# Designing a minibinder against a DUF4402 domain-containing protein

A tryptophan sits among the hydrophobic side chains of this site on a DUF4402 domain-containing protein from Bacteroidales. The starting design, a 70-residue minibinder, laid a long strand across it, hydrogen bonding to target strands on both sides, while two helices added flanking contacts.

Target sequence: MRKLFFTLTMLIFSQFCFGQMVQDQAVVPVSVTLNSILRLTVTSGGNIVFVFNTIAQYTTGIAATPRTTTTFQVSSSRTYKVTMATESATFIGLETGSILFTNDNVGYTTTAAGGGAVLDGALHGLGVTQEITPVLGAPAGGSHIYTVAWQVGQGVAPMKATTLAVQSLATDIYVNNIFLTLTPM

Starting binder sequence: MTKREKLREALRRVRRNRRANGETVGFGIFIAIGADPDDVERFPREIEEIEEEIEAEEEEEEEEEEEEES

In silico complex, binder last:
């Protein structure tokens, strides 16, 4: 009787210890490592070049071509924004230091493929800061592809209303740097 | 400074800019006014060559830093 009581007591304690460590639910330990993905890569057209060397170009401007197109790719685990900013309020002549080439001589359109979203597909004049993605952001996803098609000097709103022919620009290389910034929402 | 050196400095400036809160990528827009017809082909290639030179310099600097750390 003493050995049976001792054995029964050990069984009862074993049940209580087990119950205290594990509830009546099956808990599958799931370890999820959430690495945020926020990646912006320019895949082509990393430096855009326009060369004005004919009278027709000065009087009508230069339309976008595949050679004046920037393509970038976004991968984001979150809703995101892409903004585009210029380094300077105007282009700057490398040799003369002239600030007479204003940003709004440059125009752009933006399209998205592969799940991205753009603010709109309309023609914009280049400012200092502009939004590429919608006000409420673009949806999360991988490999969202954006295409920016650049044009210059066409005299069409919302670009500057005059072509380069009437702006009295000195011979120079006018430069502005562009920053694309990807931020999570 | 030469024209090429000025172009190089313009391209480097973009690479040195810091990201504030996210990922930032920079590139240049170059508008040549009063250019010769030969510049249509030559100028884009010159910019690409300078970009490759800067990239190679950055790789060499990384290698030197790793050697100093080891």
């Amino acid at each position: 009787m003493r050995k049976l009581f001792f054995t029964l007591t050990m069984l009862i304690f074993s049940q209580f210890c087990f119950g205290q460590m594990v509830q009546d639910q099956a808990v599958v330990p799931v370890s999820v490592t959430l690495n945020s993905i926020l990646r912006l890569t320019v895949t082509s057209g990393g430096n855009i070049v326009f060369v004005f060397n004919t009278i027709a170009q000065y009087t009508t401007g230069i339309a976008a071509t595949p050679r004046t197109t920037t393509t970038f790719q976004v991968s984001s685990s979150r809703t995101y924004k892409v903004t585009m900013a210029t380094e300077s309020a105007t282009f700057i002549g490398l040799e003369t230091g002239s600030i007479l080439f204003t940003n709004d001589n440059v125009g752009y359109t933006t399209t998205a493929a592969g799940g991205g979203a753009v603010l709109d597909g309309a023609l914009h004049g280049l400012g200092v800061t502009q939004e590429i993605t919608p006000v409420l952001g673009a949806p999360a996803g991988g490999s969202h592809i954006y295409t920016v098609a650049w044009q210059v000097g066409q005299g069409v709103a919302p670009m500057k209303a005059t072509t380069l022919a009437v702006q009295s620009l000195a011979t120079d290389i006018y430069v502005n740097n562009i920053f694309l910034t990807l931020t999570p929402m | 400074m030469t024209k090429r050196e000025k172009l190089r400095e313009a391209l480097r400036r973009v690479r040195r800019n810091r990201r504030a809160n996210g990922e930032t990528v920079g590139f240049g827009i170059f508008i040549a006014i009063g250019a010769d017809p030969d510049d249509v082909e030559r100028f884009p290639r010159e910019i690409e060559e300078i970009e490759e030179e800067i990239e190679a310099e950055e790789e060499e600097e990384e290698e030197e830093e790793e050697e100093e750390e080891s």

All structures and effects of sequence changes described here were computed, not measured. Each variant was made from the best design so far, called the reference, and compared with it. Changed residues always belong to the binder, and their partners to the target.

## 1. F27->L, I29->F, I33->T

All three positions lay on the binder's strand. F27 and I29 shared the target's W150 and I178, while I33 rested against its F52, Y58 and Y174. The predicted interaction suffered severely, and no reliable pose emerged. A bulky ring at 29 or a more polar residue at 33 may have fitted poorly, but the changes could not be separated.

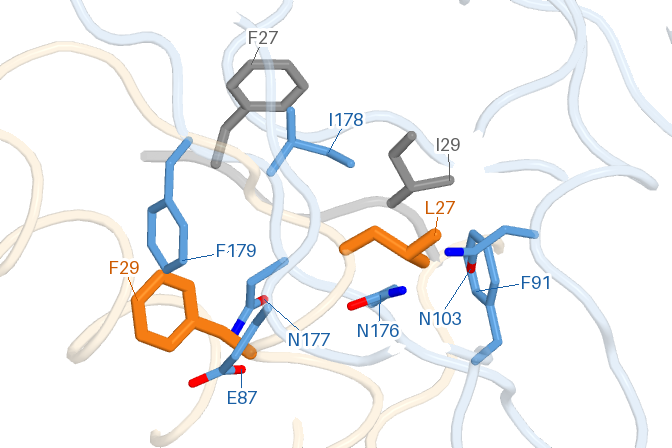
F27->L and I29->F laid onto the earlier pose near target F91, N176 and I178, with old side chains gray, new ones orange and target residues blue. Dashes in these pictures mark polar contacts in a single prediction; a bond that most other predictions lack is treated as absent in the text.

## 2. V25->A, F27->L

V25 touched the target's L40 and V42, and F27 reached its G46, T70, W150, I178 and L180. For this pair, predicted binding was higher, and the variant became the reference.

Both positions kept their backbone hydrogen bonds, although A25 gave up its side-chain packing and L27 lost W150 in this model. Lost contacts do not explain a gain, but smaller side chains may have let the strand settle more easily. F27->L alone was evidently not enough to cause the first variant's collapse.

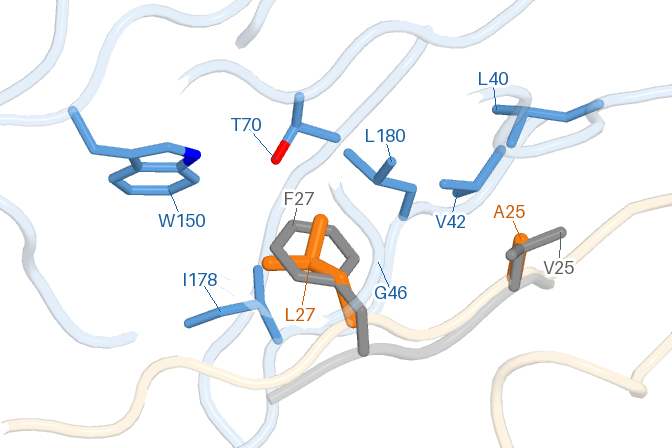
V25->A and F27->L beside target L40, V42, W150, I178 and L180.

## 3. R13->H, E23->L, I33->S

R13, in the first helix, formed a salt bridge with the target's E87. E23, in a loop, touched target L38, and I33 lay against F52, Y58 and Y174. With these changes applied, binding was predicted to be reduced.

H13 hydrogen bonded to target E87 and N177, and L23 kept the old contacts. S33 hydrogen bonded to Y58 but lost F52. The new bonds probably did not repay the loss of a charge pair and hydrophobic packing.

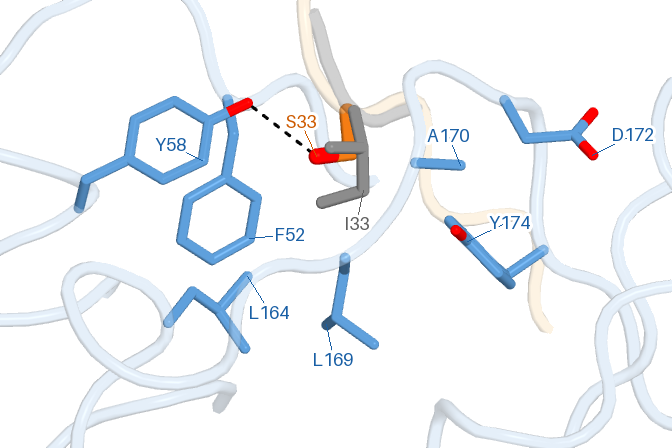
I33->S among target F52, Y58, D172 and Y174.

## 4. L7->I, A32->I

L7, in the first helix, touched the target's L94. A32 touched its V51 and made backbone bonds with F50 and F52. In the prediction, this binder underperformed the reference.

I7 traded L94 for target I173, which I32 also reached. Meanwhile the binder's F43 lost target V49 and V51, suggesting that the larger residue at 32 crowded the second helix.

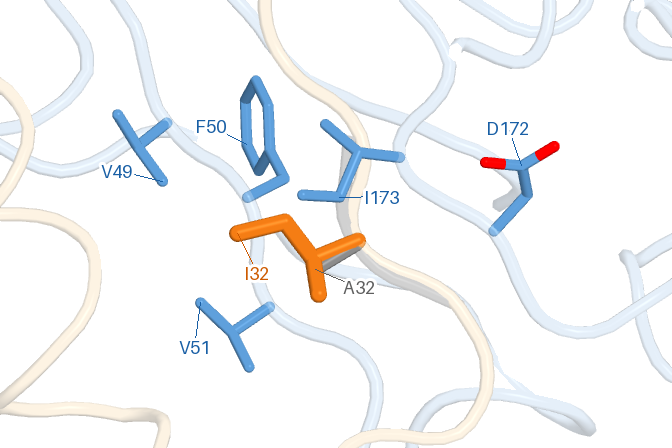
A32->I near target V49, V51 and I173.

## 5. K3->Y, R18->K, I47->E

K3 lay against the target's E95 and I173, R18 had no lasting partner, and I47, in the second helix, touched target N47. The modelled interaction suffered greatly.

Y3 and E47 only grazed the old partners, and K18 found none. The binder's I33 and A35 also lost their contacts with target F52. Loosening both helices may have disturbed the end of the strand.

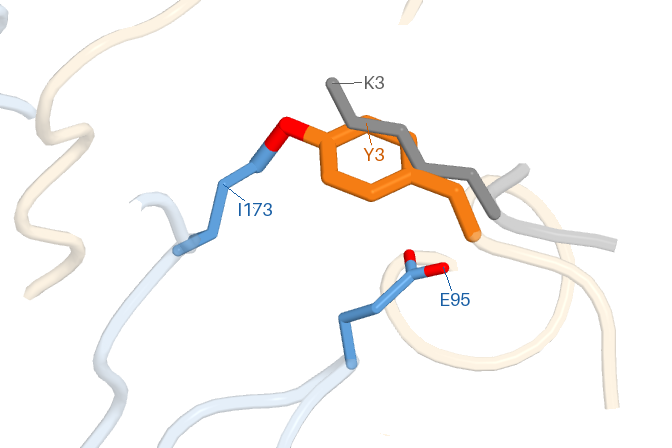
K3->Y beside target E95 and I173.

## 6. G34->E, D36->L

In the loop after the strand, the backbone of G34 hydrogen bonded to the target's Y58, while D36 brushed its N53. For this variant, computed binding was lower.

E34 kept the Y58 bond and added bonds to target F52 and T171, and L36 remained peripheral. These contacts do not explain the decline. Glycine allows backbone angles that other residues resist, so the loop may have been strained.

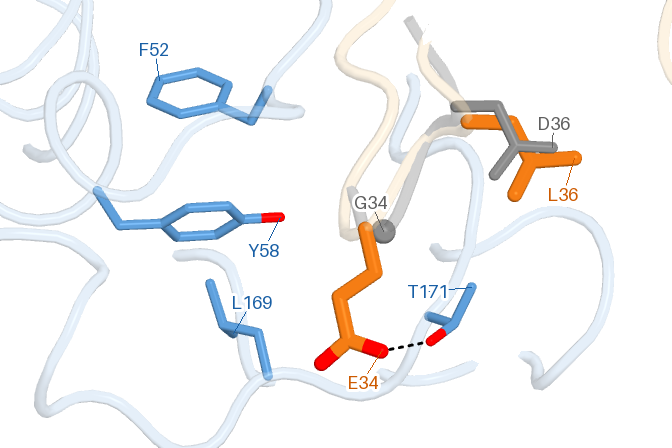
G34->E and D36->L, with target F52, Y58 and T171.

## 7. R13->N, I33->M, F43->W

R13 paired with the target's E87, I33 met its F52, Y58 and Y174, and F43 covered its V49, V51 and I173. With all three replaced, predicted binding was reduced.

N13 lost the salt bridge, and W43 retained only I173. M33 reached target F101, L164 and L169 but left F52. Its longer reach apparently did not offset the losses.

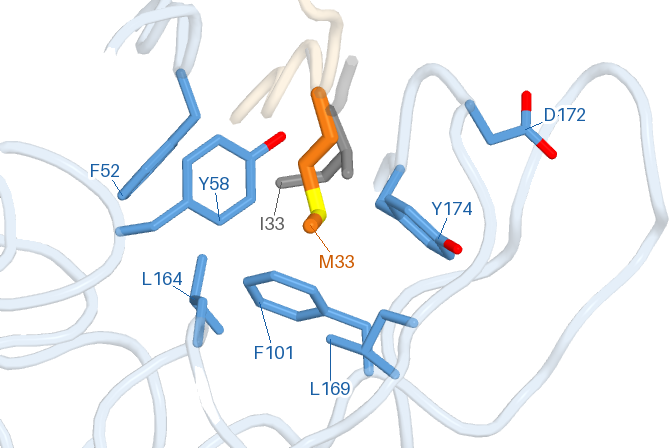
I33->M among target F52, Y58, F101, L164, L169 and Y174.

## 8. F30->L, I31->Y

In the middle of the strand, F30 touched the target's N47 and V175. I31 sat in a hydrophobic pocket formed by its F50, F52, F91, F101 and V152. The binder fell far short of the reference in the prediction and had no trustworthy pose.

Tyrosine would bring a large ring and a hydroxyl into a pocket with few polar partners. That was a plausible cause, though F30->L could have contributed.

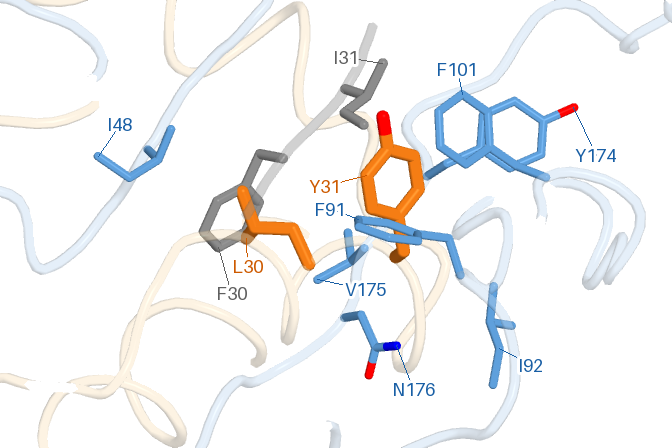
F30->L and I31->Y laid onto the earlier pose near target F91, F101, Y174 and V175.

## 9. L27->Y, G28->I, D39->M

L27 touched the target's G46, T70, I178 and L180. G28 made backbone bonds with its G46 and I48, and D39 skimmed its V51. The predicted interaction suffered badly.

Y27 added target W150, I28 added N177, and M39 had no lasting contact. Farther along, the binder's I33 and A35 lost target F52, and F43 lost V51. Extra bulk at 27 and 28 may have shifted the strand at the expense of its far end.

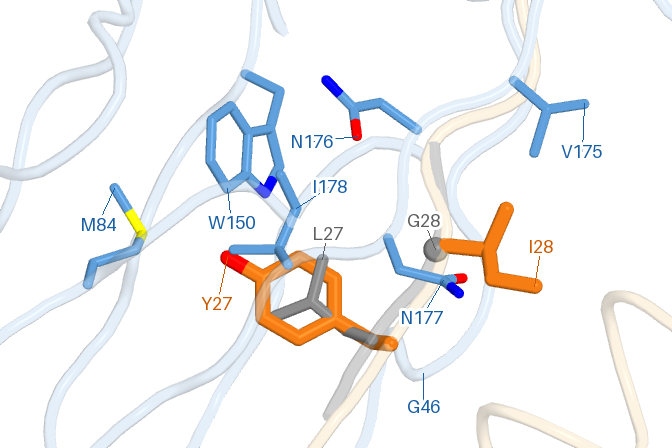
L27->Y and G28->I near target G46, W150, N177 and I178.

## 10. A32->I

This time A32, which touched the target's V51, was changed alone. For A32->I, predicted binding was lower.

I32 again gained target I173, while the binder's F43 again lost V49 and V51. The change was therefore unfavorable by itself, probably because isoleucine took up space that F43 needed.

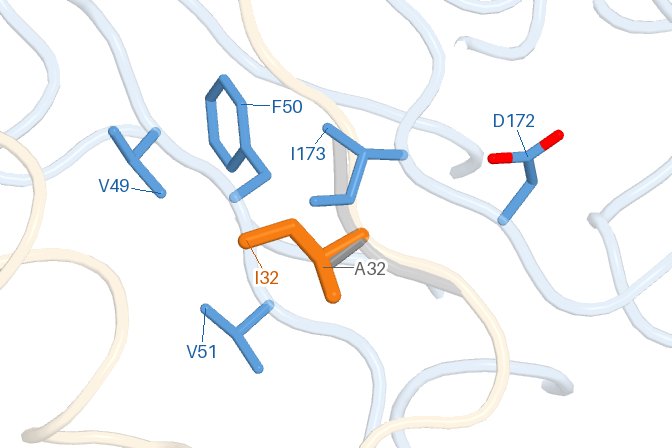
A32->I with target V49, F50, V51 and I173.

## 11. R18->H

R18, in the first helix, had no persistent contact with the target. With histidine in its place, binding was expected to be reduced.

H18 made only glancing contact with target L40, T41 and V42, which does not account for the result. Arginine may have helped by favoring the helix or by supplying positive charge.

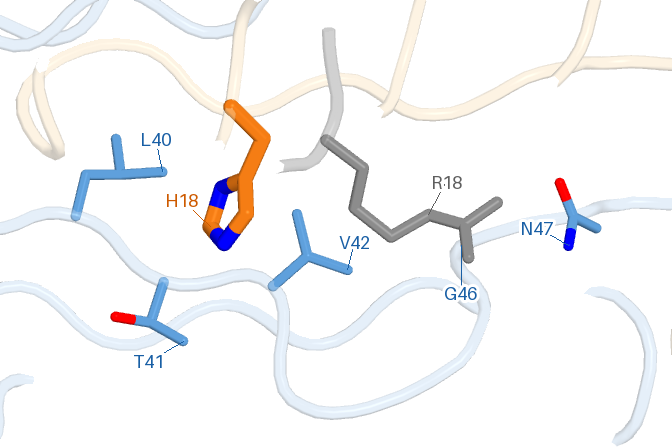
R18->H near target L40, T41 and V42.

## 12. K6->Y, I31->Y

K6 formed a salt bridge with the target's E95, and I31 occupied the pocket around its F50, F91 and F101. This binder was predicted to perform far below the reference, and it could not be placed with confidence.

Both variants carrying I31->Y thus lost a dependable pose. This strengthened the suspicion that tyrosine did not fit the pocket, although it was never tested alone.

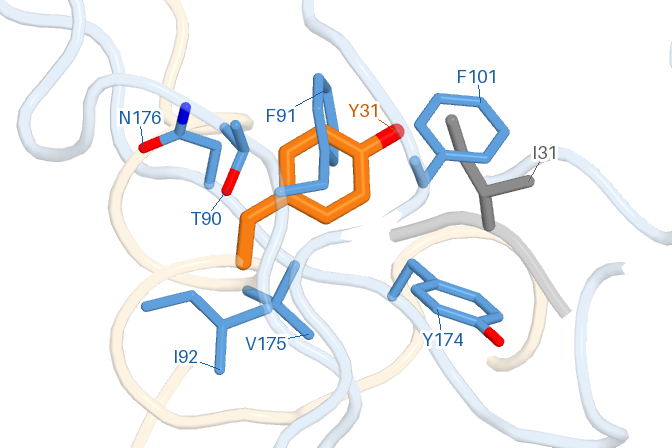
I31->Y laid onto the earlier pose among target F91, F101 and Y174.

## 13. E51->D

E51, in the second helix, hydrogen bonded to the target's N47. The modelled interaction benefited from the change, and this variant became the reference.

D51 kept the bond, and the binder's V40 gained contact with target N53. Aspartate offers the same carboxylate on a shorter arm, so it may have made the bond at a smaller cost in flexibility.

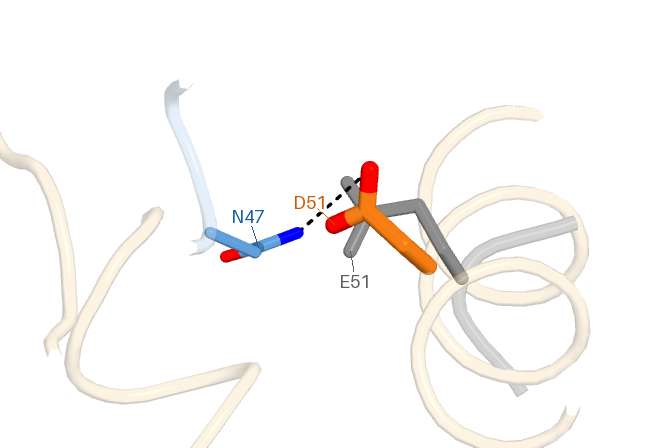
E51->D beside target N47.

## 14. K3->L, N17->R, G28->S

K3 touched the target's I173, N17 rested on its F179, and G28 bonded through its backbone to G46 and I48. For this combination, computed binding was higher, and all three changes were carried forward.

L3 spread across target L94, E95 and I173, while R17 stayed on F179. S28 kept the backbone bonds and added a hydrogen bond to N177. The binder's K6 exchanged its salt bridge for contacts with L94, and A10 also bonded to N177, although L27 lost T70 and L180. A better seated first helix and a small polar residue at 28 may both have helped.

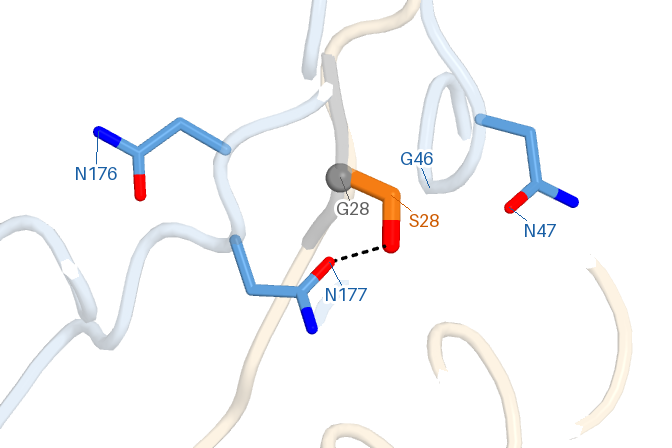
G28->S with target G46, N47, N176 and N177.

## 15. R13->N, R17->K, A25->L

R13 held the salt bridge to the target's E87, R17 lay on its F179, and A25 touched its L40. With these changes applied, predicted binding was sharply reduced.

N13 kept only a hydrogen bond to E87, K17 stayed on F179, and L25 added target T41 and V42. The binder's A10 lost its bond to N177. The missing charge pair and renewed bulk at 25 were both plausible causes.

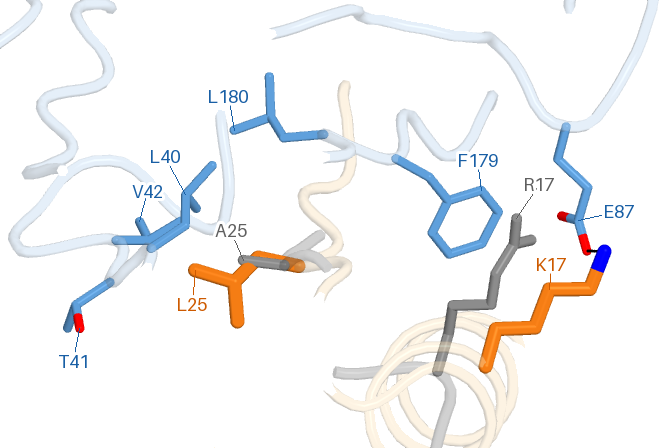
A25->L and R17->K near target L40, V42, E87 and F179.

## 16. G22->K, T24->G, A32->I

G22 made a backbone bond with the target's L40, T24 lightly touched its F179, L180 and T181, and A32 met its V51. The binder underperformed the reference in the prediction.

K22 lost the backbone bond, and G24 made only faint contacts. I32 once more reached target I173 as the binder's F43 lost V49, consistent with the crowding inferred earlier.

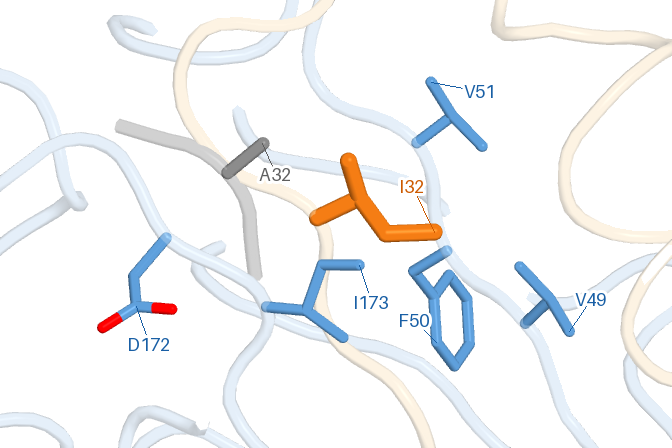
A32->I beside target V49, V51 and I173.

## What the target wants from a binder

The best design was variant 14, carrying K3->L, N17->R, V25->A, F27->L, G28->S and E51->D. Its modelled interface was confident, and it was predicted to bind far better than the start.

Final binder sequence: MTLREKLREALRRVRRRRRANGETAGLSIFIAIGADPDDVERFPREIEEIDEEIEAEEEEEEEEEEEEES

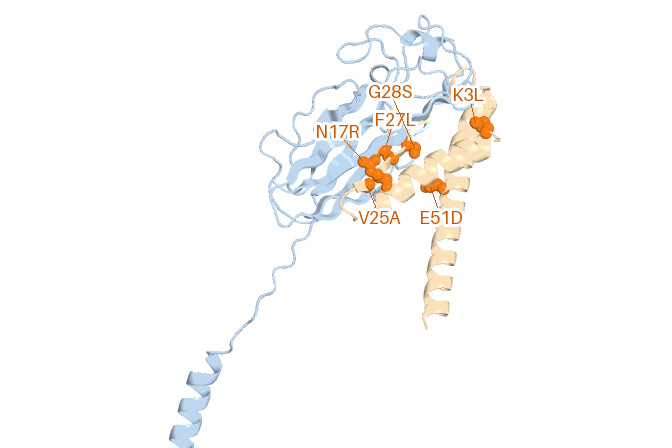
The final complex, with the target pale blue, the binder pale orange and side chains that differ from the start shown as orange spheres.

The predictions favored a binder strand, from about 25 to 33, that paired with the target's G46 to F52 on one side and D172 to L180 on the other. Isoleucines at binder positions 29, 31 and 33 met the target's hydrophobic residues, including W150, F91 and F52. The best design combined these with alanine at 25, leucine at 27, serine at 28 and phenylalanine at 30. Alanine at 32 appeared to leave room for the binder's F43.

Around the strand, the favored design kept glycines at 22 and 34 and arginine at 18. It placed leucine at 3 against target L94 and I173, arginine at 13 opposite E87, and aspartate at 51 beside N47.

The predictions argued directly against isoleucine at 32 and histidine at 18. Combined changes also cautioned against tyrosine at 31, added bulk from 25 to 29, and replacing the binder's R13 or I33. Overall, they favored side chains that fitted the available space over those that simply touched more of the target.